Student: The target is a DUF732 domain-containing protein from Pseudonocardiaceae.

Target sequence: MSTTTRRLLSACVLASTLFPLVGAPAMADTVTGVYHGSGYSDWGFAIHYARAQAGQRAAADGFAYEDCVETETVIRMFEAHVTWECTRET

Starting nanobody, numbered sequentially along the chain: QVQLVESGGGLVQAGGSLRLSCAASGRTSDINPMGWFRQAPGKEREIVGAIIWGTGITYYADSVRGRVTISRDYAQNTVYLQMNSLKPEDTAVYYCAAQRIVYDSRGRVRTRDVYWGQGTQVTVSS

The two are predicted to dock like this:
């Protein structure tokens, strides 16, 4: 009395010939992160120090330099602040 | 704790070139960056440019940009200032300087010491 249900599930699999063959390609997973950096220099290196800090924080999470885009840059007097948005595939 | 000795100053004609050297000695393992300043008679001392050890990233003041180059020799703990297309207004005493920056555990500056050389005279004649 329990065998009829299996055949209905098999019919659903037959309809899947259009789905799996036409289905979406495998999607790559991505990891994102947002990193801030700040720096101070009265010798003109504030932006360098800010970028170095953001890069070190991103690298600690496994991002390469090429994974990152600087989305905010603020320079005031002898201070600088940057924001990096980083994305990589897993 | 750090001694800086400049050399290479002298008299040069306008349009000429001159290379200054700054040798660092003493406790030098944690000084960074190093740079060049100048002071003309009756004027405040001003930055000419600076360099970060390790990366070689440089900064130049606008008044000298395009006419000077700072480079380093790690083996001799020496920084150079190459000056080209010299003008009479470049006449000044040139000082080597270095920073020692100590950071706390949160990455904030705890102390910043600045060391100065004795200076070397550069005179640019017209």
């Amino acid at each position: 009395m329990s065998t009829t249900t299996r055949r209905l599930l098999s019919a659903c699999v037959l309809a899947s010939t259009l789905f799996p063959l036409v289905g979406a390609p495998a999607m790559a997973d991505t990891v994102t992160g947002v990193y801030h950096g700040s720096g101070y220099s009265d010798w003109g290196f504030a932006i360098h120090y800010a970028r170095a800090q953001a890069g070190q924080r991103a690298a600690a999470d496994g991002f390469a330099y090429e994974d990152c885009v600087e989305t905010e840059t603020v320079i005031r007097m002898f201070e600088a602040h940057v924001t990096w948005e980083c994305t990589r595939e897993t | 704790q750090v001694q800086l000795v400049e050399s290479g100053g002298g008299l040069v004609q306008a349009g000429g070139s001159l290379r200054l050297s700054c040798a660092a000695s003493g406790r030098t393992s944690d000084i960074n960056p190093m740079g060049w300043f100048r002071q003309a008679p009756g004027k405040e001392r001003e930055i000419v440019g600076a360099i970060i050890w390790g990366t070689g990233i440089t900064y130049y003041a606008d008044s000298v940009r395009g006419r000077v180059t700072i480079s380093r020799d790690y083996a001799q703990n020496t920084v150079y200032l190459q000056m080209n297309s010299l003008k009479p207004e470049d006449t000044a005493v040139y000082y080597c300087a270095a920073q020692r920056i100590v950071y706390d555990s949160r990455g904030r500056v705890r102390t910043r010491d600045v060391y100065w050389g004795q200076g070397t005279q550069v005179t640019v004649s017209s």

All structures and binding effects discussed here are computed predictions, not measurements.

Tell me whether Q99A+T111E leaves the nanobody binding better or worse than the starting design.

Tutor: Better, by prediction, so this becomes the reference. Both mutations lie in CDR3. Thr111 has no steady contact, whereas Glu111 hydrogen-bonds to the target's Ser41 and Tyr49 and rests against its Trp43. Ala99 touches that tryptophan as Gln99 did, and the binder's Arg108 gains contact with the target strand from Ser38 to Tyr40. Glutamate's reach and hydrogen bonds plausibly help, but this trial cannot divide the credit.

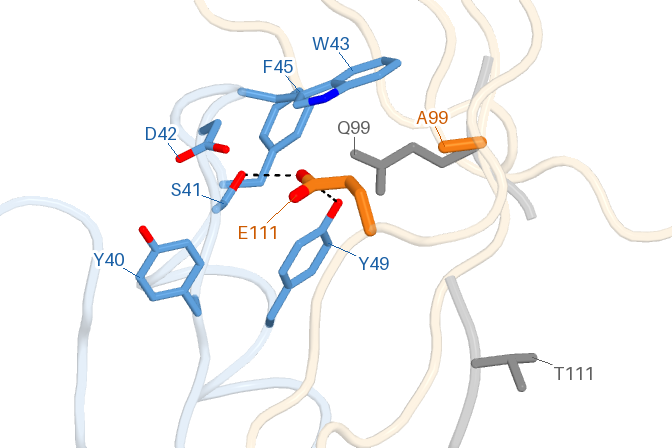
Q99A+T111E near target Ser41, Trp43 and Tyr49, with the old binder overlaid on the new pose, old side chains gray, new ones orange and target residues blue. Here and below, any dashes link polar atoms that lie close in one sampled model; a bond that most other predictions lack is treated as absent in the text.

Student: Briefly: R108I and binding?

Tutor: Essentially no predicted effect, so the reference stays. In CDR3, Arg108 lies along the target's Ser38, Gly39 and Tyr40 and forms a salt bridge with its Glu79. Isoleucine gives up the bridge but keeps the strand contacts, suggesting that covering the strand matters more than the charge.

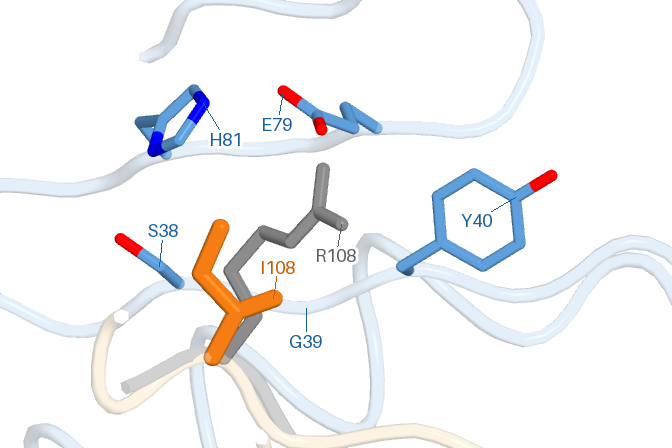
R108I beside target Ser38, Gly39, Tyr40 and Glu79.

Student: Does M34L+R110Y+E111V weaken binding?

Tutor: Yes, greatly, in the prediction. Val111 loses glutamate's hydrogen bonds, and Tyr110 loses arginine's contact with target Tyr40. Other CDR3 contacts change too, with Ile101 leaving target Tyr49. In CDR1, Leu34 only grazes target Trp43, as methionine did. The CDR3 mutations are the likelier culprits, though neither is isolated here.

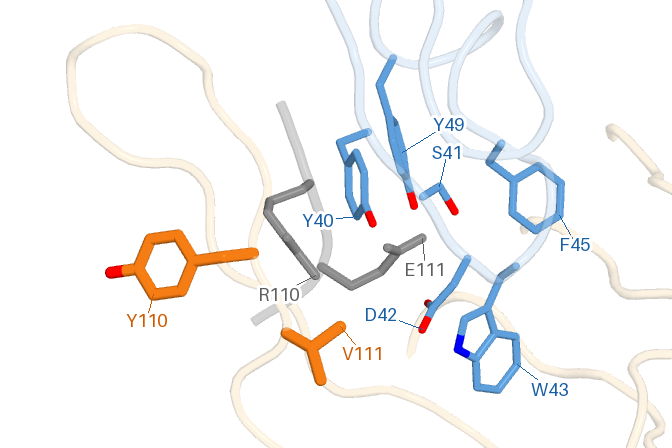
R110Y and E111V near target Tyr40, Ser41, Trp43 and Tyr49.

Student: Good or bad for binding: E111I?

Tutor: Bad, as modelled. Isoleucine cannot replace the hydrogen bonds to target Ser41 and Tyr49, and it finds no steady contact. The binder's Ile101 also leaves target Tyr49, and its Arg108 loses part of the strand. Glu111 therefore seems to help hold the surrounding CDR3 in place.

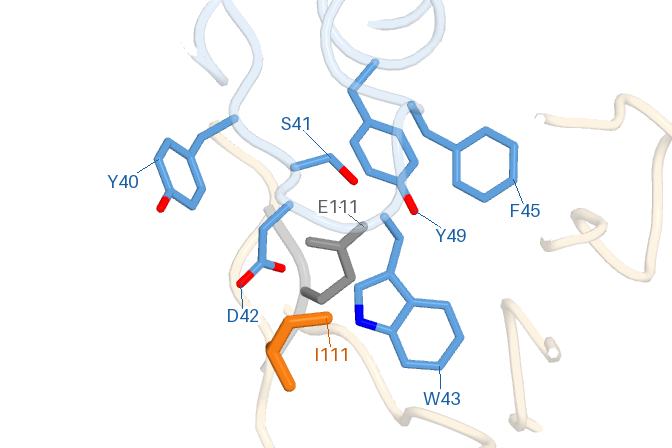
E111I near target Ser41, Trp43 and Tyr49.

Student: Is binding impaired by A50I+T58Y?

Tutor: Yes, predicted binding is severely impaired. In CDR2, Ile50 still meets target Trp43 and Phe45 as alanine did, while Tyr58 loses threonine's faint touch on Phe45. Around them, the binder's Pro33, Ile47 and Ile52 lose contact with target Phe45, Trp43 and His48, respectively. A bulkier residue 50 may push these surfaces apart, but Tyr58 could share the blame.

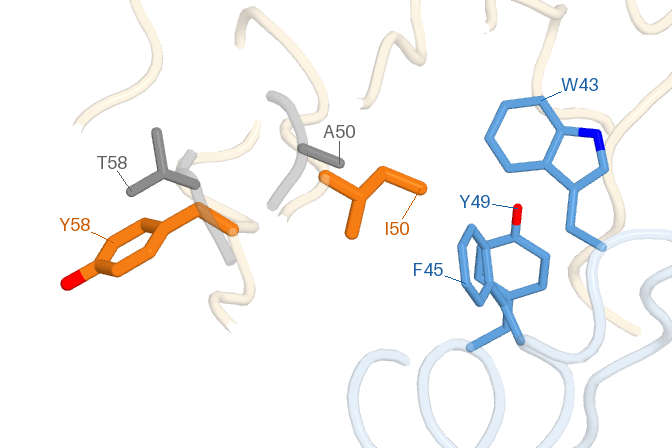
A50I+T58Y with target Trp43, Phe45 and Tyr49, the old binder overlaid on the new pose.

Student: Tell me whether I52L+E111R leaves binding better or worse than the reference.

Tutor: Worse, by prediction, and the pose shifts. Ile52 in CDR2 spans Phe45, His48 and Tyr49 on the target helix, while leucine retains only Phe45. Arg111 makes no steady contact, so being long and polar is apparently not enough there. Either mutation could be responsible.

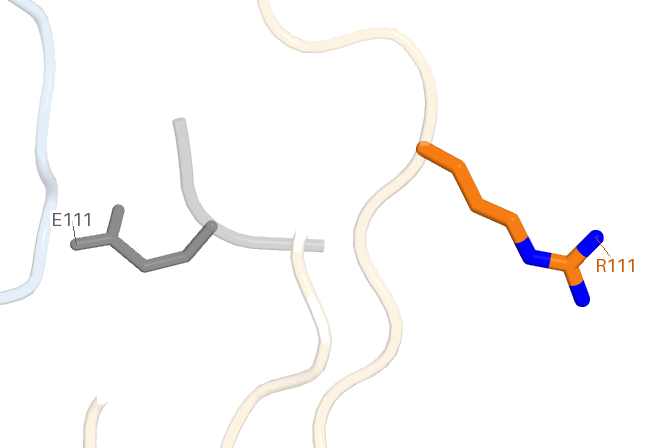
E111R, with the old binder overlaid on the new pose and no target residue near enough to draw.

Student: Briefly: A97V+I101M+R110L and binding?

Tutor: They are predicted to impair it badly. In the reference, these CDR3 positions touch target Trp43, Tyr49 and Tyr40, respectively. The mutant cannot be placed on the target with confidence, so there are no reliable new contacts to explain the loss.

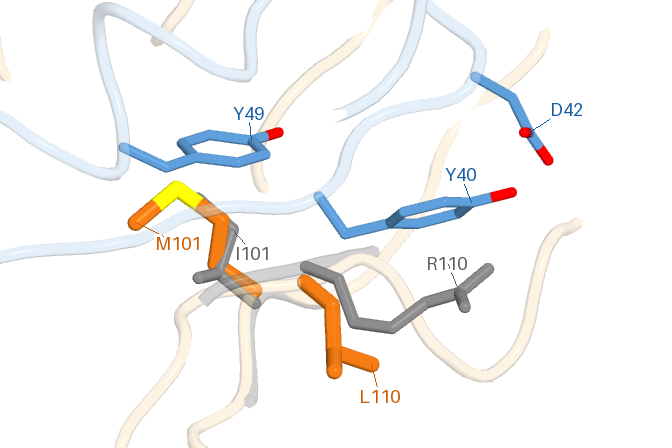
I101M and R110L with target Tyr40, Asp42 and Tyr49.

Student: Does E111Q weaken binding?

Tutor: No, predicted binding looks unaffected, and the reference keeps glutamate. Glutamine preserves the hydrogen bonds to target Ser41 and Tyr49 and adds another to Asp42. Its amide has much the same reach as the carboxylate and can likewise accept hydrogen bonds, which suggests that the negative charge is dispensable.

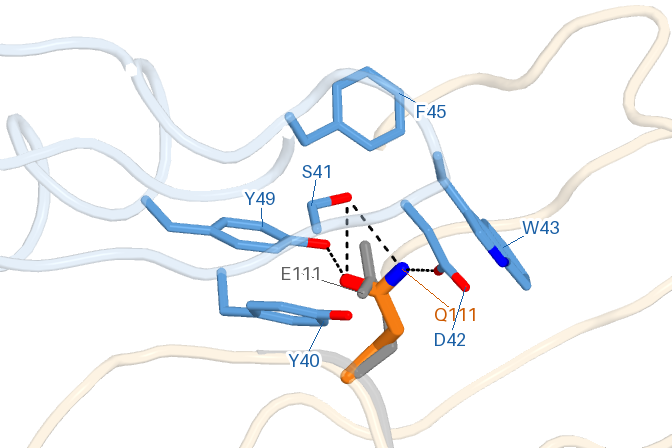
E111Q beside target Ser41, Asp42, Trp43 and Tyr49.

Student: Good or bad for binding: G35D?

Tutor: Very bad, as modelled. Gly35 in CDR1 just brushes target Trp43. Asp35 instead hydrogen-bonds to target His48, but in a different pose. Glycine probably leaves room for the tryptophan, and a charged side chain would suit that nonpolar setting poorly.

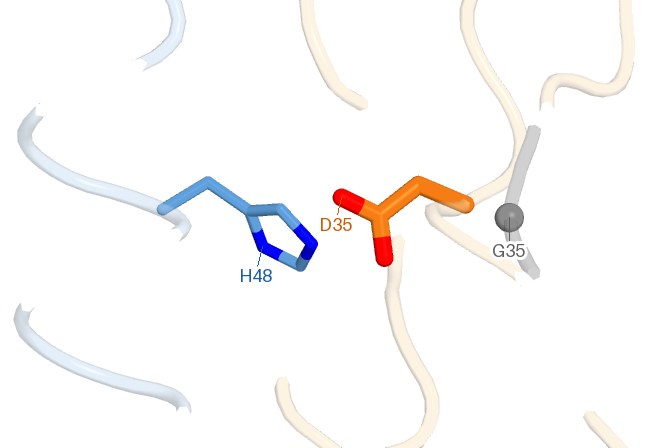
G35D with target His48, the old binder overlaid on the new pose.

Student: Is binding impaired by Y59L?

Tutor: No, it is predicted to be preserved, and the reference stands. Tyr59 in CDR2 covers target Trp43, Gly44 and Phe45. Leucine keeps Gly44 and Phe45, although both it and the binder's Val114 lose touch with Trp43. A nonpolar side chain without a ring appears sufficient here.

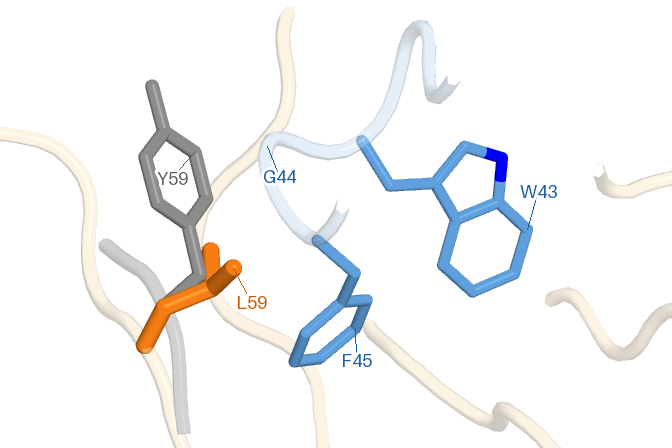
Y59L beside target Trp43, Gly44 and Phe45.

Student: Tell me whether M34V+G56R+R108I leaves binding better or worse than the reference.

Tutor: Better, by prediction, and all three mutations enter the reference. Val34 grazes target Trp43 as methionine did, and CDR2 position 56 has no steady contact before or after. Ile108 again keeps the strand and drops the salt bridge to target Glu79, while the binder's Val114 loses Trp43. R108I alone was neutral, pointing to the other mutations or the combination, but the contacts do not explain the gain.

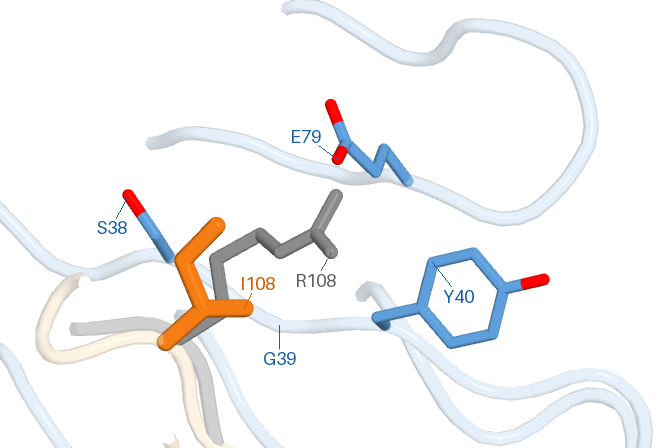
R108I beside target Ser38, Gly39, Tyr40 and Glu79.

Student: Briefly: Y103T and binding?

Tutor: It improves predicted binding greatly, giving a new reference. Tyr103 in CDR3 leans on Gln53 of the target helix, which the smaller threonine hardly reaches. The binder's Val114 regains target Trp43, while its Arg106 loses a salt bridge to target Glu79. Removing the bulky ring may let CDR3 settle more comfortably, though these contact changes hardly account for so large a gain.

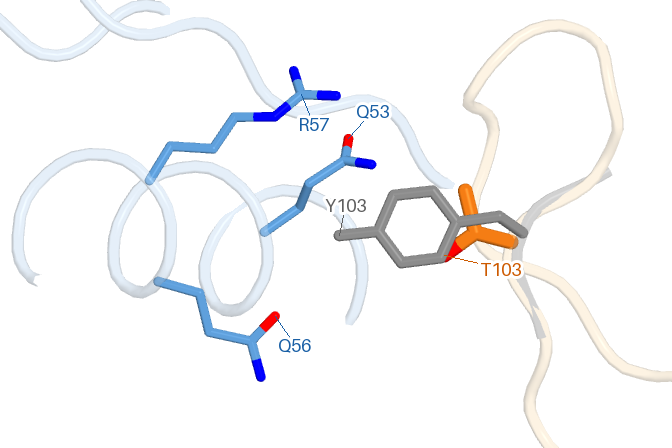
Y103T near target Gln53, Gln56 and Arg57.

Student: Does G35S+R110I weaken binding?

Tutor: Yes, sharply, in the prediction. Ser35 makes fuller contact with target Trp43 than glycine, but the binder's Pro33 loses target Phase45, and Ile110 only skims the Tyr40 that arginine rests against. Crowding near the tryptophan, a looser hold on the strand, or both could explain it.

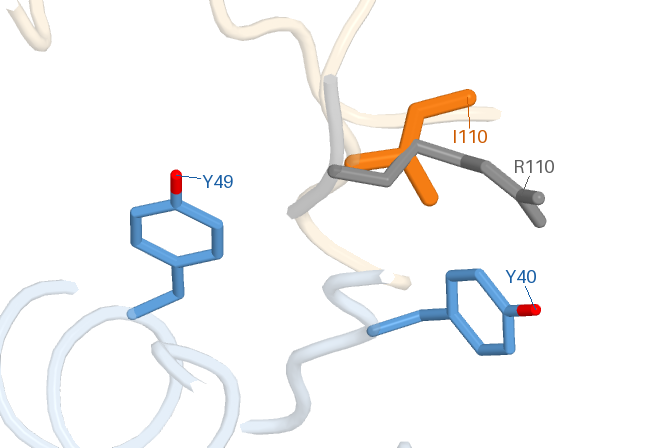
R110I near target Tyr40 and Tyr49.

Student: Good or bad for binding: I101M+V109M?

Tutor: Bad, as modelled. Both CDR3 methionines still touch target Tyr49, and Met109 keeps valine's backbone hydrogen bonds with target Ser38 and Tyr40. However, it loses contact with Gln53. Branched side chains may fit this helix more snugly than flexible methionines, though the two effects cannot be separated.

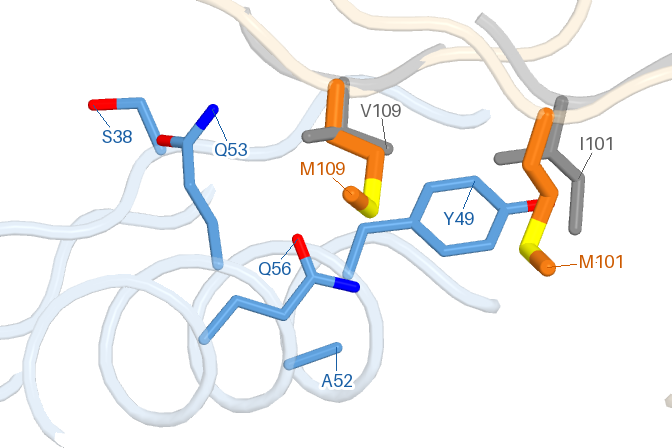
I101M+V109M near target Ser38, Tyr49 and Gln53.

Student: Is binding impaired by E111V on its own?

Tutor: Yes, predicted binding is heavily impaired. Valine loses the hydrogen bonds to target Ser41 and Tyr49 and makes only glancing contact with Tyr40, Trp43 and Tyr49. Neither a new hydrogen bond from the binder's Asn32 to Tyr49 nor removing the like charge near target Asp42 makes up for it. As with isoleucine, the missing polar tip is the likely reason.

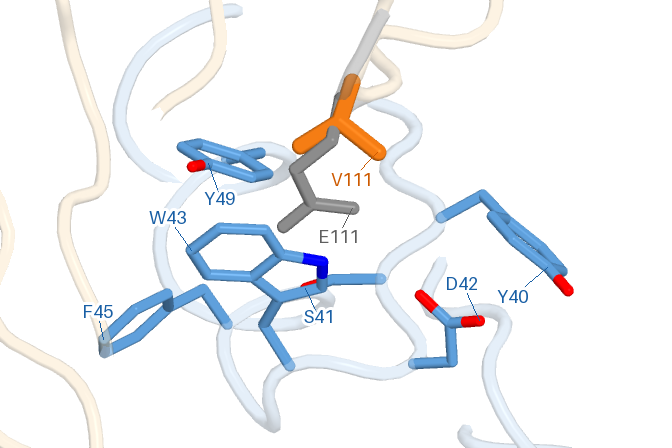
E111V near target Ser41, Asp42, Trp43 and Tyr49.

Student: Tell me whether V109S leaves binding better or worse than the reference.

Tutor: Worse, by prediction. Serine preserves the backbone pairing with target Ser38 and Tyr40 but loses valine's contacts with Tyr49 and Gln53. Position 109 thus seems to do two jobs: its backbone joins the target strand, while its nonpolar side chain fills space against the helix.

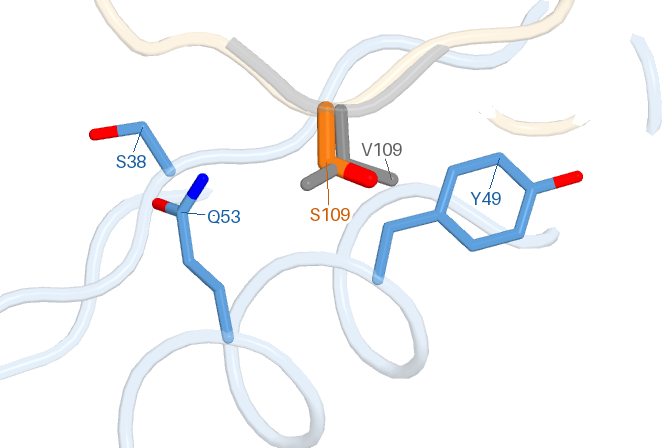
V109S near target Ser38, Tyr49 and Gln53.

Student: Briefly: A50S+A97M+R110I and binding?

Tutor: They impair predicted binding severely, and the pose shifts. Ser50 keeps target Phe45 and adds a hydrogen bond to His48, while Met97 extends beyond Trp43 to Phe45. Yet the binder's Pro33 and Ile47 lose Trp43, its Ile52 loses Phe45, and Ile110 again scarcely meets target Tyr40. Larger side chains may be displacing the target's aromatic pair, but no single mutation can be blamed.

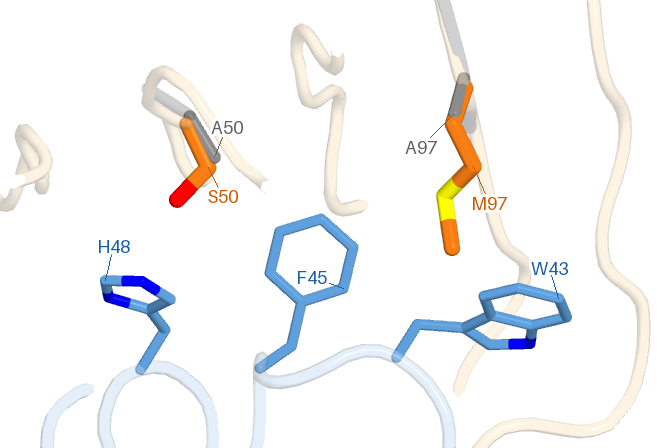
A50S and A97M with target Trp43, Phe45 and His48, the old binder overlaid on the new pose.

Student: Which design comes out best overall?

Tutor: The reference established by Y103T, which carries M34V+G56R+Q99A+Y103T+R108I+T111E. It is predicted to bind far better than the start, with a confidently modelled interface.

Final sequence: QVQLVESGGGLVQAGGSLRLSCAASGRTSDINPVGWFRQAPGKEREIVGAIIWGTRITYYADSVRGRVTISRDYAQNTVYLQMNSLKPEDTAVYYCAAARIVTDSRGIVRERDVYWGQGTQVTVSS

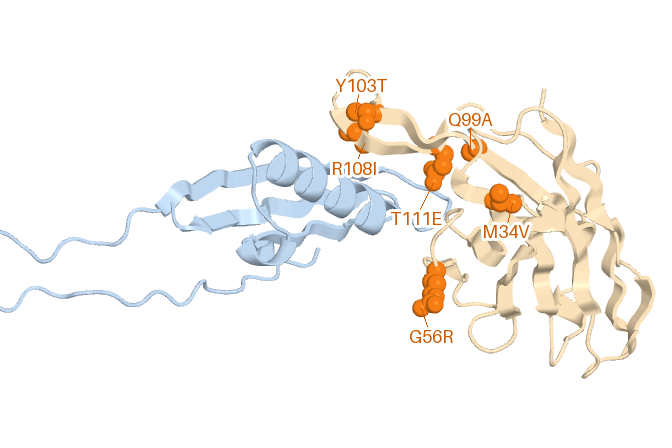
The whole final complex, with the target pale blue, the binder pale orange and side chains that differ from the start as orange spheres.

Student: What does this target want from a binder?

Tutor: The predictions favor a roomy, nonpolar cradle for the target's Trp43 and Phe45. The binder builds it from Pro33, Phe37, Ile47, Ile52, Ile57, Tyr59 and Val114, with small residues at Gly35, Ala50, Ala97 and Ala99. Leucine also serves at 59.

Along the target's Ser38 to Tyr40 strand, they favor backbone pairing through Val109, whose compact nonpolar side chain joins Ile101 against target Tyr49. Binder position 108 accepts isoleucine or arginine. Arg110, against target Tyr40, is worth keeping: every design replacing it fares far worse, though always with other mutations present. Position 111 needs the reach and hydrogen bonding of glutamate or glutamine to link target Ser41 and Tyr49, and threonine is preferred to tyrosine at 103.

The predictions argue against aspartate at binder position 35, serine at 109, and valine or isoleucine at 111. Less certainly, since the evidence comes from combined mutations, they argue against enlarging 50 or 97. Above all, they favor preserving the fit around the target's aromatic side chains over gaining a new contact that displaces it.